Interviewer: The target is 2-amino-4-hydroxy-6-hydroxymethyldihydropteridine pyrophosphokinase from Silvanigrellales: MRLFFCKSPKMQPFKNMYKYILAFGSNVGDRQKNLHKSLILLNKHIMITKQSTWKETKPLSHPEYDTSDHENYVNFICEAETHYNPLELYCIISEIEDAIGHPRERRWMPRSLDIDILLCAEFENKPFSECKPYHYSEEPNFFVPHRDYFNRSFWRDMVEDEFKIPKEQILKHFKFY

The starting minibinder is: MTEEERRELSYRRLVEYNRVVAELFDENADELLRLEEEDPAGFHAMIDEFQAIGRRLARGYRI

Modelled complex:
């Protein structure tokens, strides 16, 4: 999942702070351990201000392949604050995903950890849903808000149920591409 | 407080949070390794506790 430009992100002056909703998932190996290690590493870069309960979700079905022997995901979401803009945070996340999900002896195997940037807002001393939306895109494959936000019912349902932000409010407040 | 002062305070709180939580993880590395194998629920609880400590101390930070 690494973008070509992650090694040379655009540098910004410090003066900006951002709020994020992030999604975490693991369905390969020791799923709990993978998620805990990701938190240990990520807490060096972000301040986690809210975290959902951790839930098991079924893997996606595929009409041509039997996925019944795939492990369920363990998933949660969090709200976080950091001075990193979406591209910078994406690069940090990509390094963590590679370190945990693709250790050197397994680097050509499927990734065991997914961390996704769902939503971003400019920092304000308000609830996330009231902060000014921040939109970012790097074609063809990196978008904030995440393009699959409404396609992944787990994500939108967790944000609504655990963080009390209705999906209708998200659709009205953010611009999706 | 101005918007710039609010952003500066938020940044300083982030830095303090990151420092505190990293120190807690480092100082308790052996216990975390043990809990990871022997008591996964306790491991989860300790990470939550360290995050909560970090948030509390960061909230006390002042410019």
């Amino acid at each position: 999942m690494r973008l070509f430009f992650c090694k040379s992100p655009k540098m910004q002056p410090f003066k900006n702070m951002y709020k994020y909703i992030l999604a975490f998932g693991s369905n390969v190996g020791d799923r709990q351990k993978n998620l805990h290690k990701s938190l240990i590493l990520l807490n060096k870069h972000i301040m986690i201000t809210k975290q959902s309960t951790w839930k098991e979700t079924k893997p996606l079905s595929h009409p041509e392949y039997d996925t019944s022997d795939h492990e369920n995901y363990v998933n949660f979401i969090c709200e976080a604050e950091t001075h990193y803009n979406p591209l910078e945070l994406y690069c940090i996340i990509s390094e963590i995903e590679d370190a945990i999900g693709h250790p050197r002896e397994r680097r050509w195997m499927p990734r065991s950890l997914d961390i996704d940037i769902l939503l971003c807002a400019e920092f304000e001393n308000k609830p996330f849903s009231e902060c000014k939306p921040y939109h970012y895109s790097e074609e063809p494959n990196f978008f904030v808000p995440h393009r699959d936000y409404f396609n992944r019912s787990f994500w939108r349902d967790m944000v609504e149920d655990e963080f009390k932000i209705p999906k209708e409010q998200i659709l009205k407040h953010f611009k999706f591409y | 407080m101005t918007e710039e002062e609010r952003r500066e305070l938020s940044y300083r709180r982030l830095v303090e949070y990151n420092r505190v939580v990293a120190e807690l993880f480092d100082e308790n590395a052996d216990e975390l390794l043990r809990l990871e194998e022997e008591d996964p629920a306790g491991f989860h609880a300790m990470i939550d506790e360290f995050q909560a400590i970090g948030r509390r101390l960061a909230r006390g930070y002042r410019i």

Designer: Every structure and outcome here comes from comparing computed models, not from measurement.

Interviewer: What happens with arginine in place of the binder's Gln51?

Designer: Gln51, on helix 2, rests against target Asn43 and hydrogen-bonds to it. The swap is predicted to be severely damaging, leaving no reliable binding arrangement. A longer, charged side chain probably fits this polar contact poorly. The starting design remains the reference, the best so far, on which each round builds.

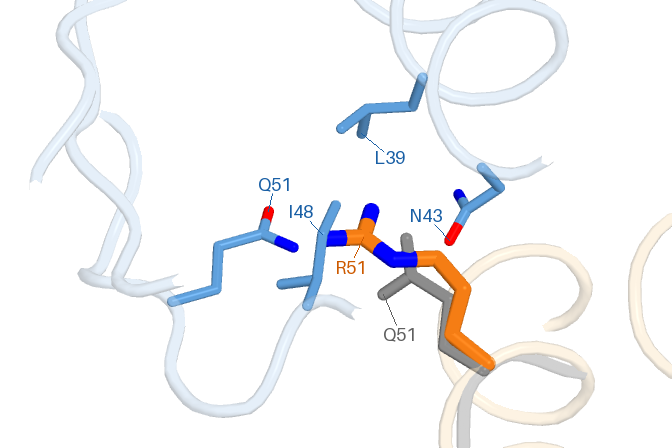
Arginine in place of Gln51, overlaid on the reference pose near target Leu39, Asn43 and Ile48, with the old side chain gray, the new orange and target residues blue. The close-ups each come from a single predicted structure, whose polar contacts are dashed; the discussion ignores those that don't recur across predictions.

Interviewer: And phenylalanine in place of Leu14, with arginine in place of Ile63?

Designer: Leu14, on helix 1, nestles among target Met17, Ile46, Met47, Thr82 and His83, while the binder's terminal Ile63 makes no lasting contact. This is a far poorer predicted binder that cannot be placed reliably. The ring may crowd leucine's site, though neither swap is isolated.

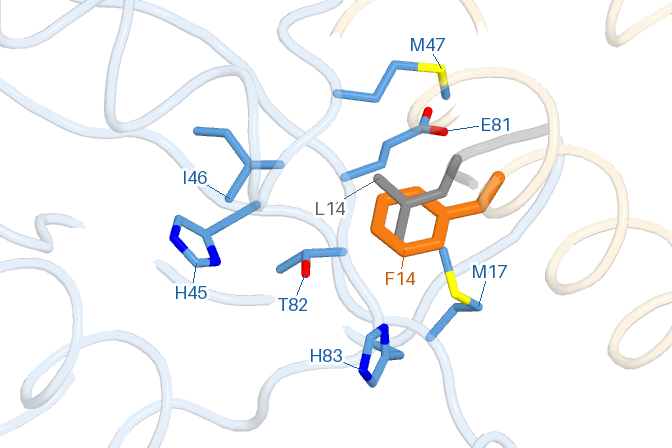
Phenylalanine in place of Leu14, near target Met17, Met47 and Thr82.

Interviewer: What about glycine in place of Tyr17?

Designer: Tyr17, on helix 1, lies against target Asn43, Ile46 and Met47, hydrogen-bonding to the asparagine. The swap is predicted to improve binding, and this becomes the reference. Glycine only grazes Met47, but binder Tyr11, Leu14 and Val15 now reach target Lys15, Glu81 and His83, respectively, while binder Ser10 and Leu14 give up other contacts. Removing the ring may let the helix settle differently.

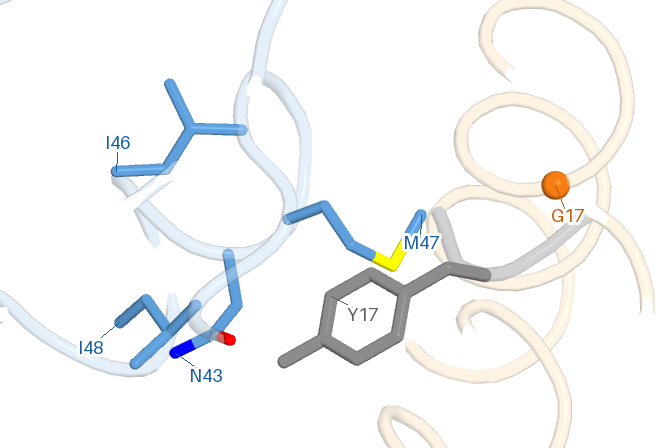
Glycine in place of Tyr17, near target Asn43, Ile46 and Met47.

Interviewer: Aspartate in place of Glu36, with lysine in place of Arg55?

Designer: Glu36, on helix 1, touches target Lys33 and hydrogen-bonds to target His36. Arg55, on helix 2, leans on target Met47 and Thr49. The pair is predicted to be tolerated, and the reference stays. Aspartate keeps the histidine bond, while lysine only brushes arginine's partners. Preserving both charges may soften the change.

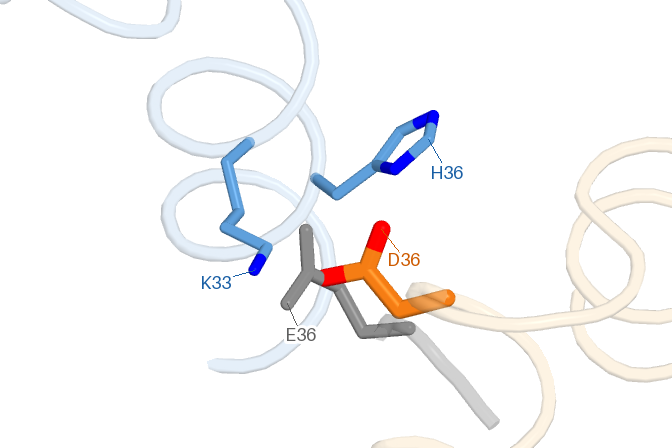
Aspartate in place of Glu36, near target Lys33 and His36.

Interviewer: How does valine in place of Arg59 fare?

Designer: Arg59, on helix 2, forms a salt bridge with target Glu81. The swap is predicted to impair binding and is dropped. Short, uncharged valine makes no lasting contact, so the missing bridge is the likely cost.

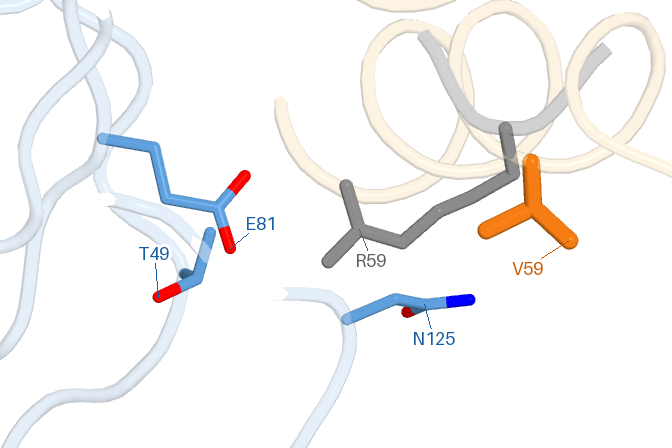
Valine in place of Arg59, near target Thr49, Glu81 and Asn125.

Interviewer: And isoleucine in place of Asp26?

Designer: Asp26, on helix 1, pairs its charge with target Lys44. Isoleucine is predicted to be highly damaging, and no dependable complex emerges. Replacing a salt bridge with a greasy group plausibly leaves that lysine without a partner.

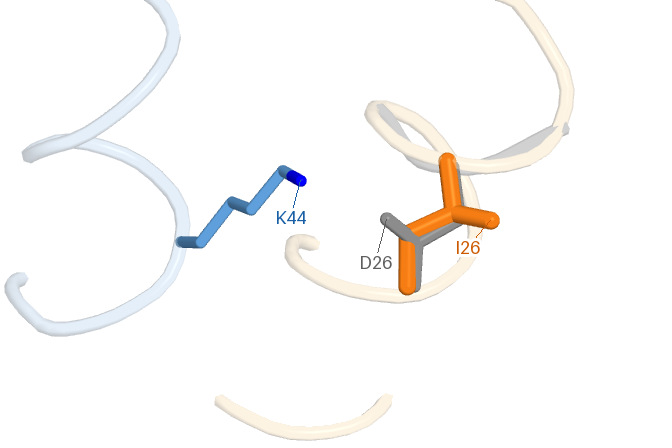
Isoleucine in place of Asp26, overlaid on the reference pose near target Lys44.

Interviewer: What of methionine in place of Val15, plus arginine in place of Phe43?

Designer: Val15, on helix 1, touches target His83, and Phe43, on helix 2, covers target His36 and Ile40. Together the swaps are predicted to impair binding greatly, leaving the binder's position uncertain. A charge beside nonpolar Ile40 could be responsible, but methionine may contribute.

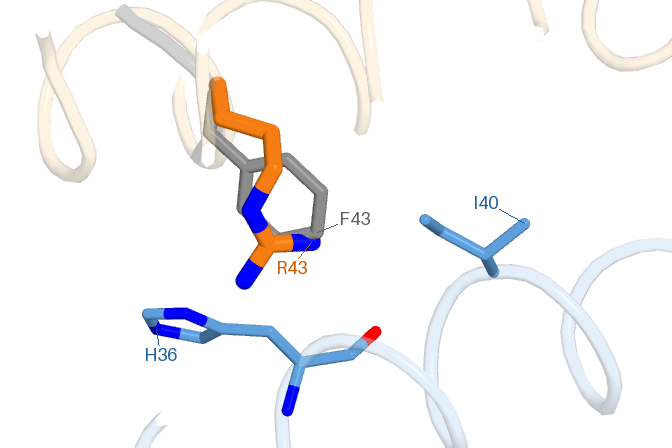
Arginine in place of Phe43, overlaid on the reference pose near target His36 and Ile40.

Interviewer: Methionine in place of Arg7, with lysine in place of Glu36?

Designer: Arg7, early in helix 1, grazes target Met17, while Glu36 meets target Lys33 and His36. The result is a much poorer predicted binder with no trustworthy placement. The new lysine may repel target Lys33, although this round cannot separate the swaps.

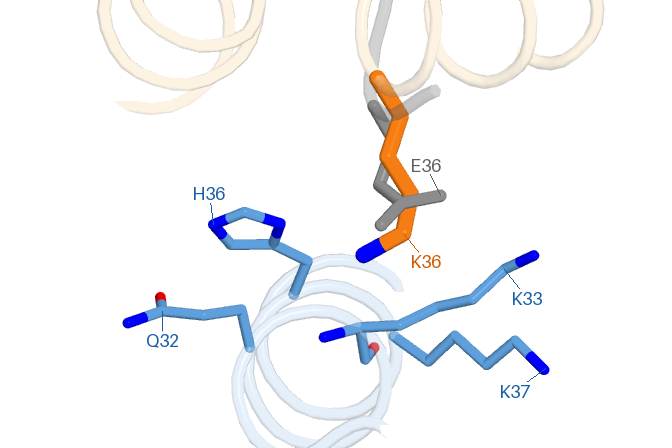
Lysine in place of Glu36, overlaid on the reference pose near target Lys33, His36 and Lys37.

Interviewer: What does arginine in place of Leu14 do?

Designer: Leu14 now sits among target Met17, Met47, Glu81 and Thr82. Arginine is predicted to be very damaging, with no convincing bound structure. Despite the nearby glutamate, this methionine-lined site seems to prefer a compact nonpolar group.

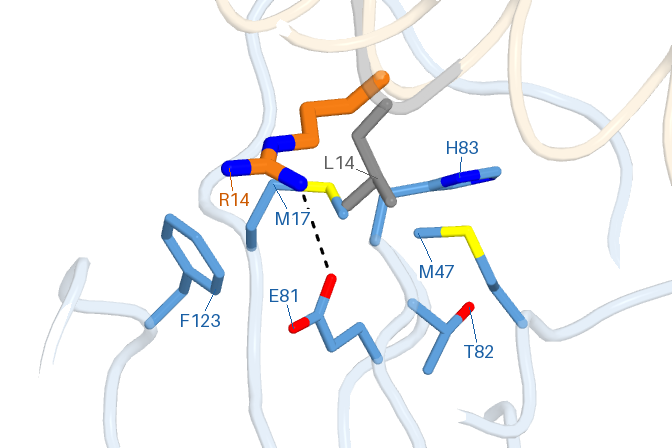
Arginine in place of Leu14, near target Met17, Met47 and Glu81.

Interviewer: And leucine in place of Asn18, with tyrosine in place of Ile47?

Designer: Asn18, on helix 1, contacts target His45. Ile47, on helix 2, skims target Leu39 and Asn43. The pair is predicted to impair binding severely, and the binder finds no clear position. Lost polarity, added bulk or both could explain it.

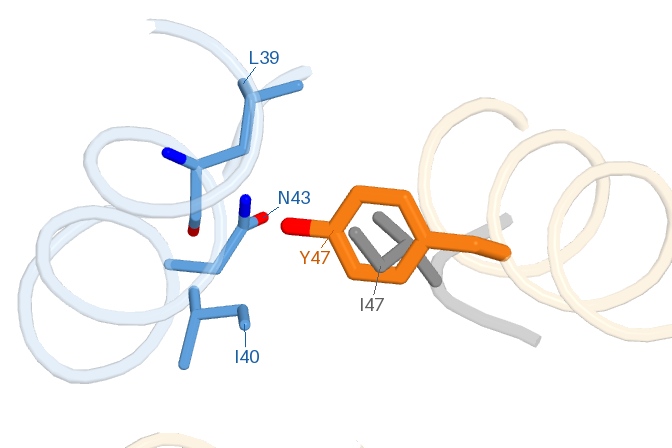
Tyrosine in place of Ile47, overlaid on the reference pose near target Leu39, Ile40 and Asn43.

Interviewer: How about glutamate in place of Arg7 and methionine in place of Leu14?

Designer: Arg7 brushes target Met17, which Leu14 contacts along with target Met47, Glu81 and Thr82. This is a poorer predicted binder, so the reference stands. Glutamate lightly touches target Phe14 and Lys15, while methionine keeps leucine's partners except Met47. That lost packing may matter, as may the charge reversal.

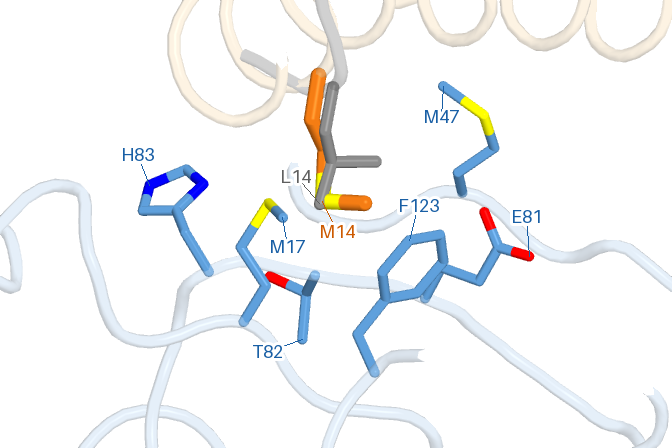
Methionine in place of Leu14, near target Met17, Met47 and Thr82.

Interviewer: Leucine in place of Phe25, with valine in place of Arg55?

Designer: Phe25, on helix 1, lies over target Ile40, Asn43 and Lys44, and Arg55 over target Met47 and Thr49. The pair is predicted to be strongly advantageous, and both swaps enter the reference. The smaller residues keep the same partners. Binder Asn18 gains a hydrogen bond to the backbone of target Asn43, and binder Gln51 trades one with target Ile48 for one with the target's own Gln51. Less bulk may allow a better fit, but neither swap earns the credit alone.

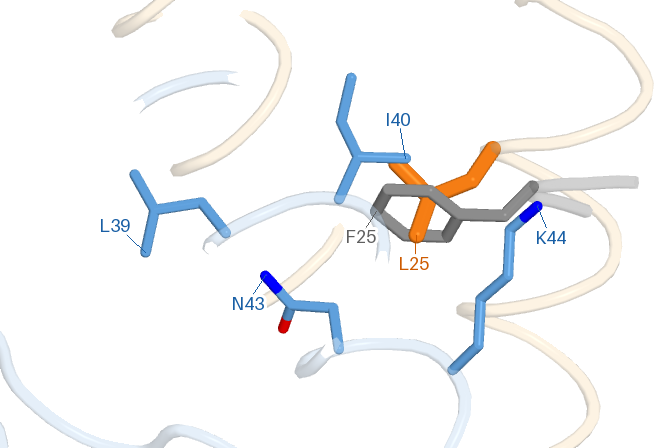
Leucine in place of Phe25, near target Ile40, Asn43 and Lys44.

Interviewer: What about glutamine in place of Glu4 and leucine in place of Arg7?

Designer: Glu4, on helix 1, has no regular partner, and Arg7 now rests on target Lys15. The swaps are predicted to be tolerated but are not kept. Glutamine grazes target Phe14 and leucine target Met17, probably too lightly to matter.

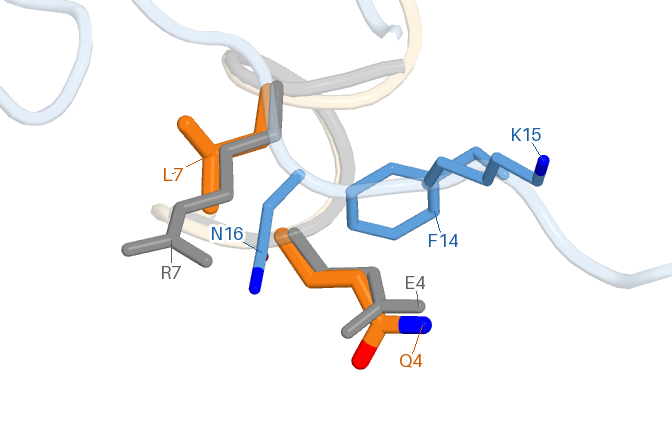
Leucine in place of Arg7 and glutamine in place of Glu4, near target Phe14, Lys15 and Asn16.

Interviewer: And glutamine in place of Asn18, with valine in place of Glu37?

Designer: Asn18 hydrogen-bonds to the target backbone at Asn43 and Ile46. Glu37, on helix 1, forms a salt bridge with target Lys33. This is a comparable predicted binder, leaving the reference unchanged. Glutamine bonds to the target backbone at Asn43 and Lys44, while valine loses the bridge. Apparently either amide can serve, and this bridge is dispensable.

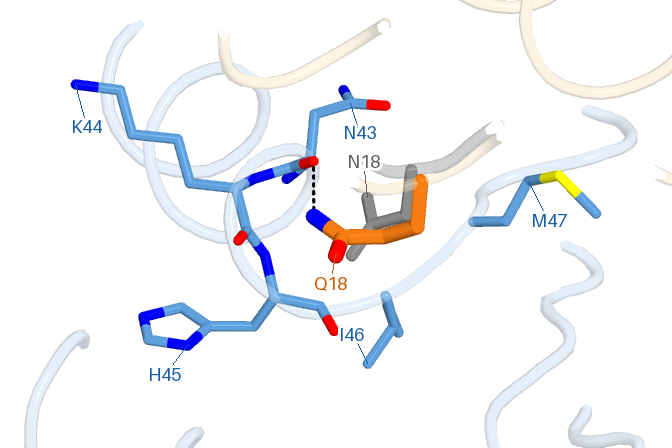
Glutamine in place of Asn18, near target Asn43, Lys44 and Ile46.

Interviewer: Valine in place of Leu25?

Designer: Leu25 spans target Ile40, Asn43 and Lys44. Valine is predicted to be tolerated, though leucine stays. It reaches only Lys44, but binder Leu32 picks up target Ile40 and binder Glu8 forms a salt bridge with target Lys15, perhaps compensating.

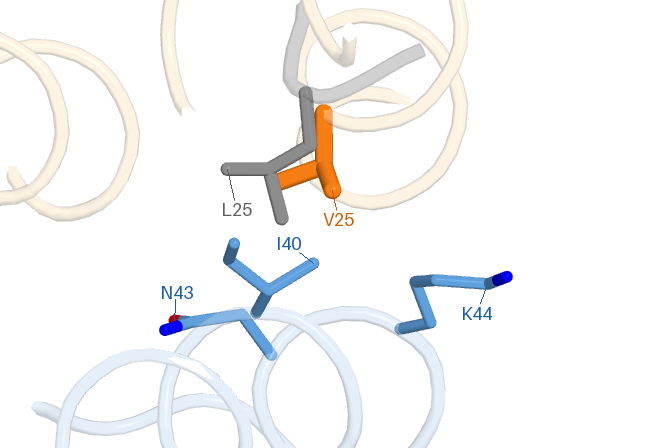
Valine in place of Leu25, near target Ile40, Asn43 and Lys44.

Interviewer: What happens with isoleucine in place of Tyr11?

Designer: Tyr11, on helix 1, contacts target Phe14, Met17 and His83. The swap is predicted to be neutral and is not carried forward. Isoleucine keeps those partners and adds target Lys15 and Asn16, suggesting that packing here needs no aromatic ring.

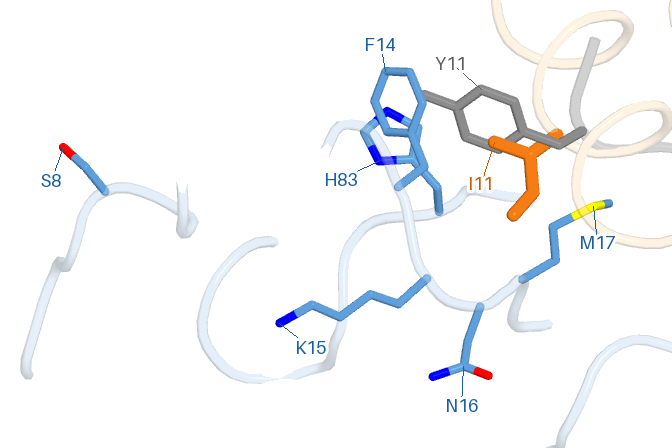
Isoleucine in place of Tyr11, near target Phe14, Met17 and His83.

Interviewer: Tryptophan in place of Ser10, with aspartate in place of Asn18?

Designer: Ser10, on helix 1, skims target Met17 and Phe123, while Asn18 bonds to the target backbone at Asn43 and Ile46. This is a far poorer predicted binder, without a reliable docking position. Aspartate cannot donate hydrogen bonds as an amide does, and tryptophan may be too large, so either could be responsible.

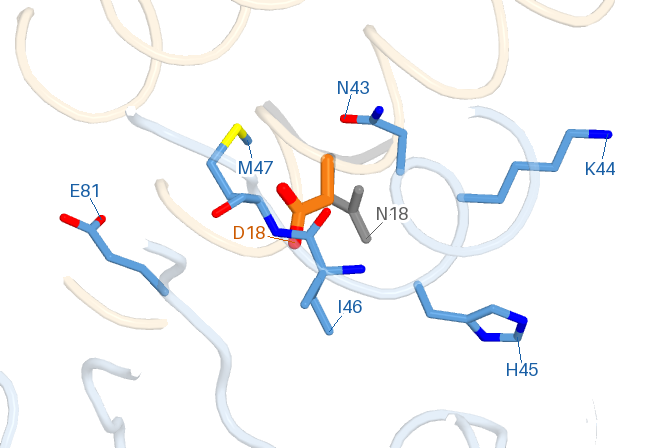
Aspartate in place of Asn18, overlaid on the reference pose near target Asn43, Ile46 and Glu81.

Interviewer: And tryptophan in place of Arg7, with alanine in place of Glu36?

Designer: Arg7 leans on target Lys15, while Glu36 touches target Lys33 and hydrogen-bonds to target His36. The pair is predicted to improve binding and joins the reference. Tryptophan hydrogen-bonds to the backbone of target Lys15 and spreads over target Asn16, Met17 and Phe123. Alanine simply rests against His36. The ring's broad contact plausibly helps, though its effect is not isolated.

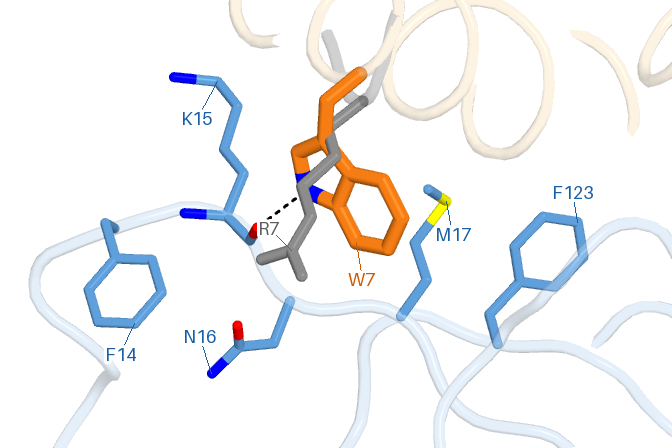
Tryptophan in place of Arg7, near target Lys15, Asn16, Met17 and Phe123.

Interviewer: How about asparagine in place of Phe43 and methionine in place of Val55?

Designer: Phe43 covers target His36 and Ile40, and Val55 meets target Thr49. The swaps are predicted to be heavily damaging and are dropped. Methionine still touches Thr49, but asparagine holds no lasting contact. The binder shifts, its Trp7 leaving target Phe123 and its Tyr11 and Leu14 leaving target Met17. Losing the aromatic anchor is a likely cause, although the longer methionine may contribute.

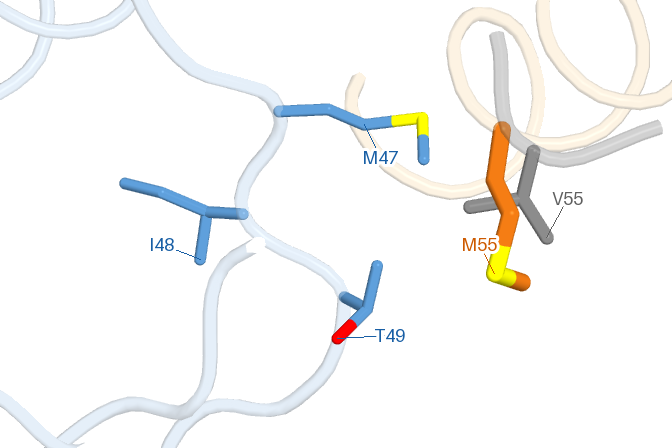
Methionine in place of Val55, near target Met47, Ile48 and Thr49.

Interviewer: Which design ranks highest overall?

Designer: The one carrying Trp7, Gly17, Leu25, Ala36 and Val55, a far better predicted binder than the start: MTEEERWELSYRRLVEGNRVVAELLDENADELLRLAEEDPAGFHAMIDEFQAIGVRLARGYRI

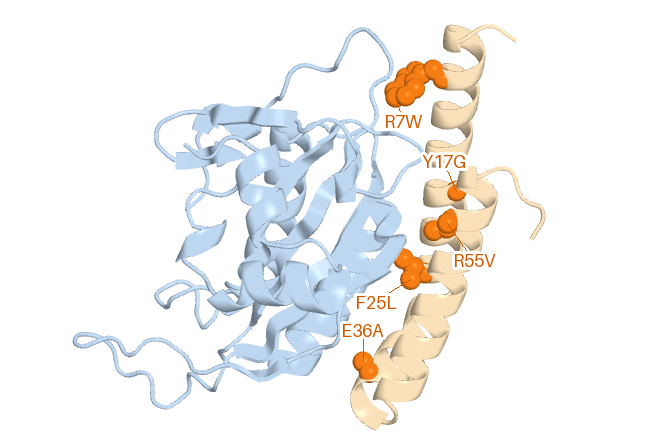
The whole final complex, with the target pale blue, the binder pale orange and side chains that differ from the start as orange spheres.

Interviewer: So what does this target want from a binder?

Designer: The predictions favor nonpolar packing from both helices. That means leucine at binder position 14 by target Met17 and Met47, phenylalanine at 43 over target His36 and Ile40, and tyrosine or isoleucine at 11. They favor glycine over tyrosine at 17 and, on the evidence of paired swaps, tryptophan at 7 with alanine at 36, and a modest aliphatic residue at 25 with valine at 55.

For polar contacts, they favor an amide at binder position 18 facing the target backbone, glutamine at 51 by target Asn43, and salt bridges from binder Asp26 to target Lys44 and from binder Arg59 to target Glu81. They argue against removing either bridge or putting arginine at 14 or 51. Less certainly, since these swaps came in pairs, they disfavor lysine at 36, polar residues at 43, losing the amide at 18, and large rings at 10, 14 or 47.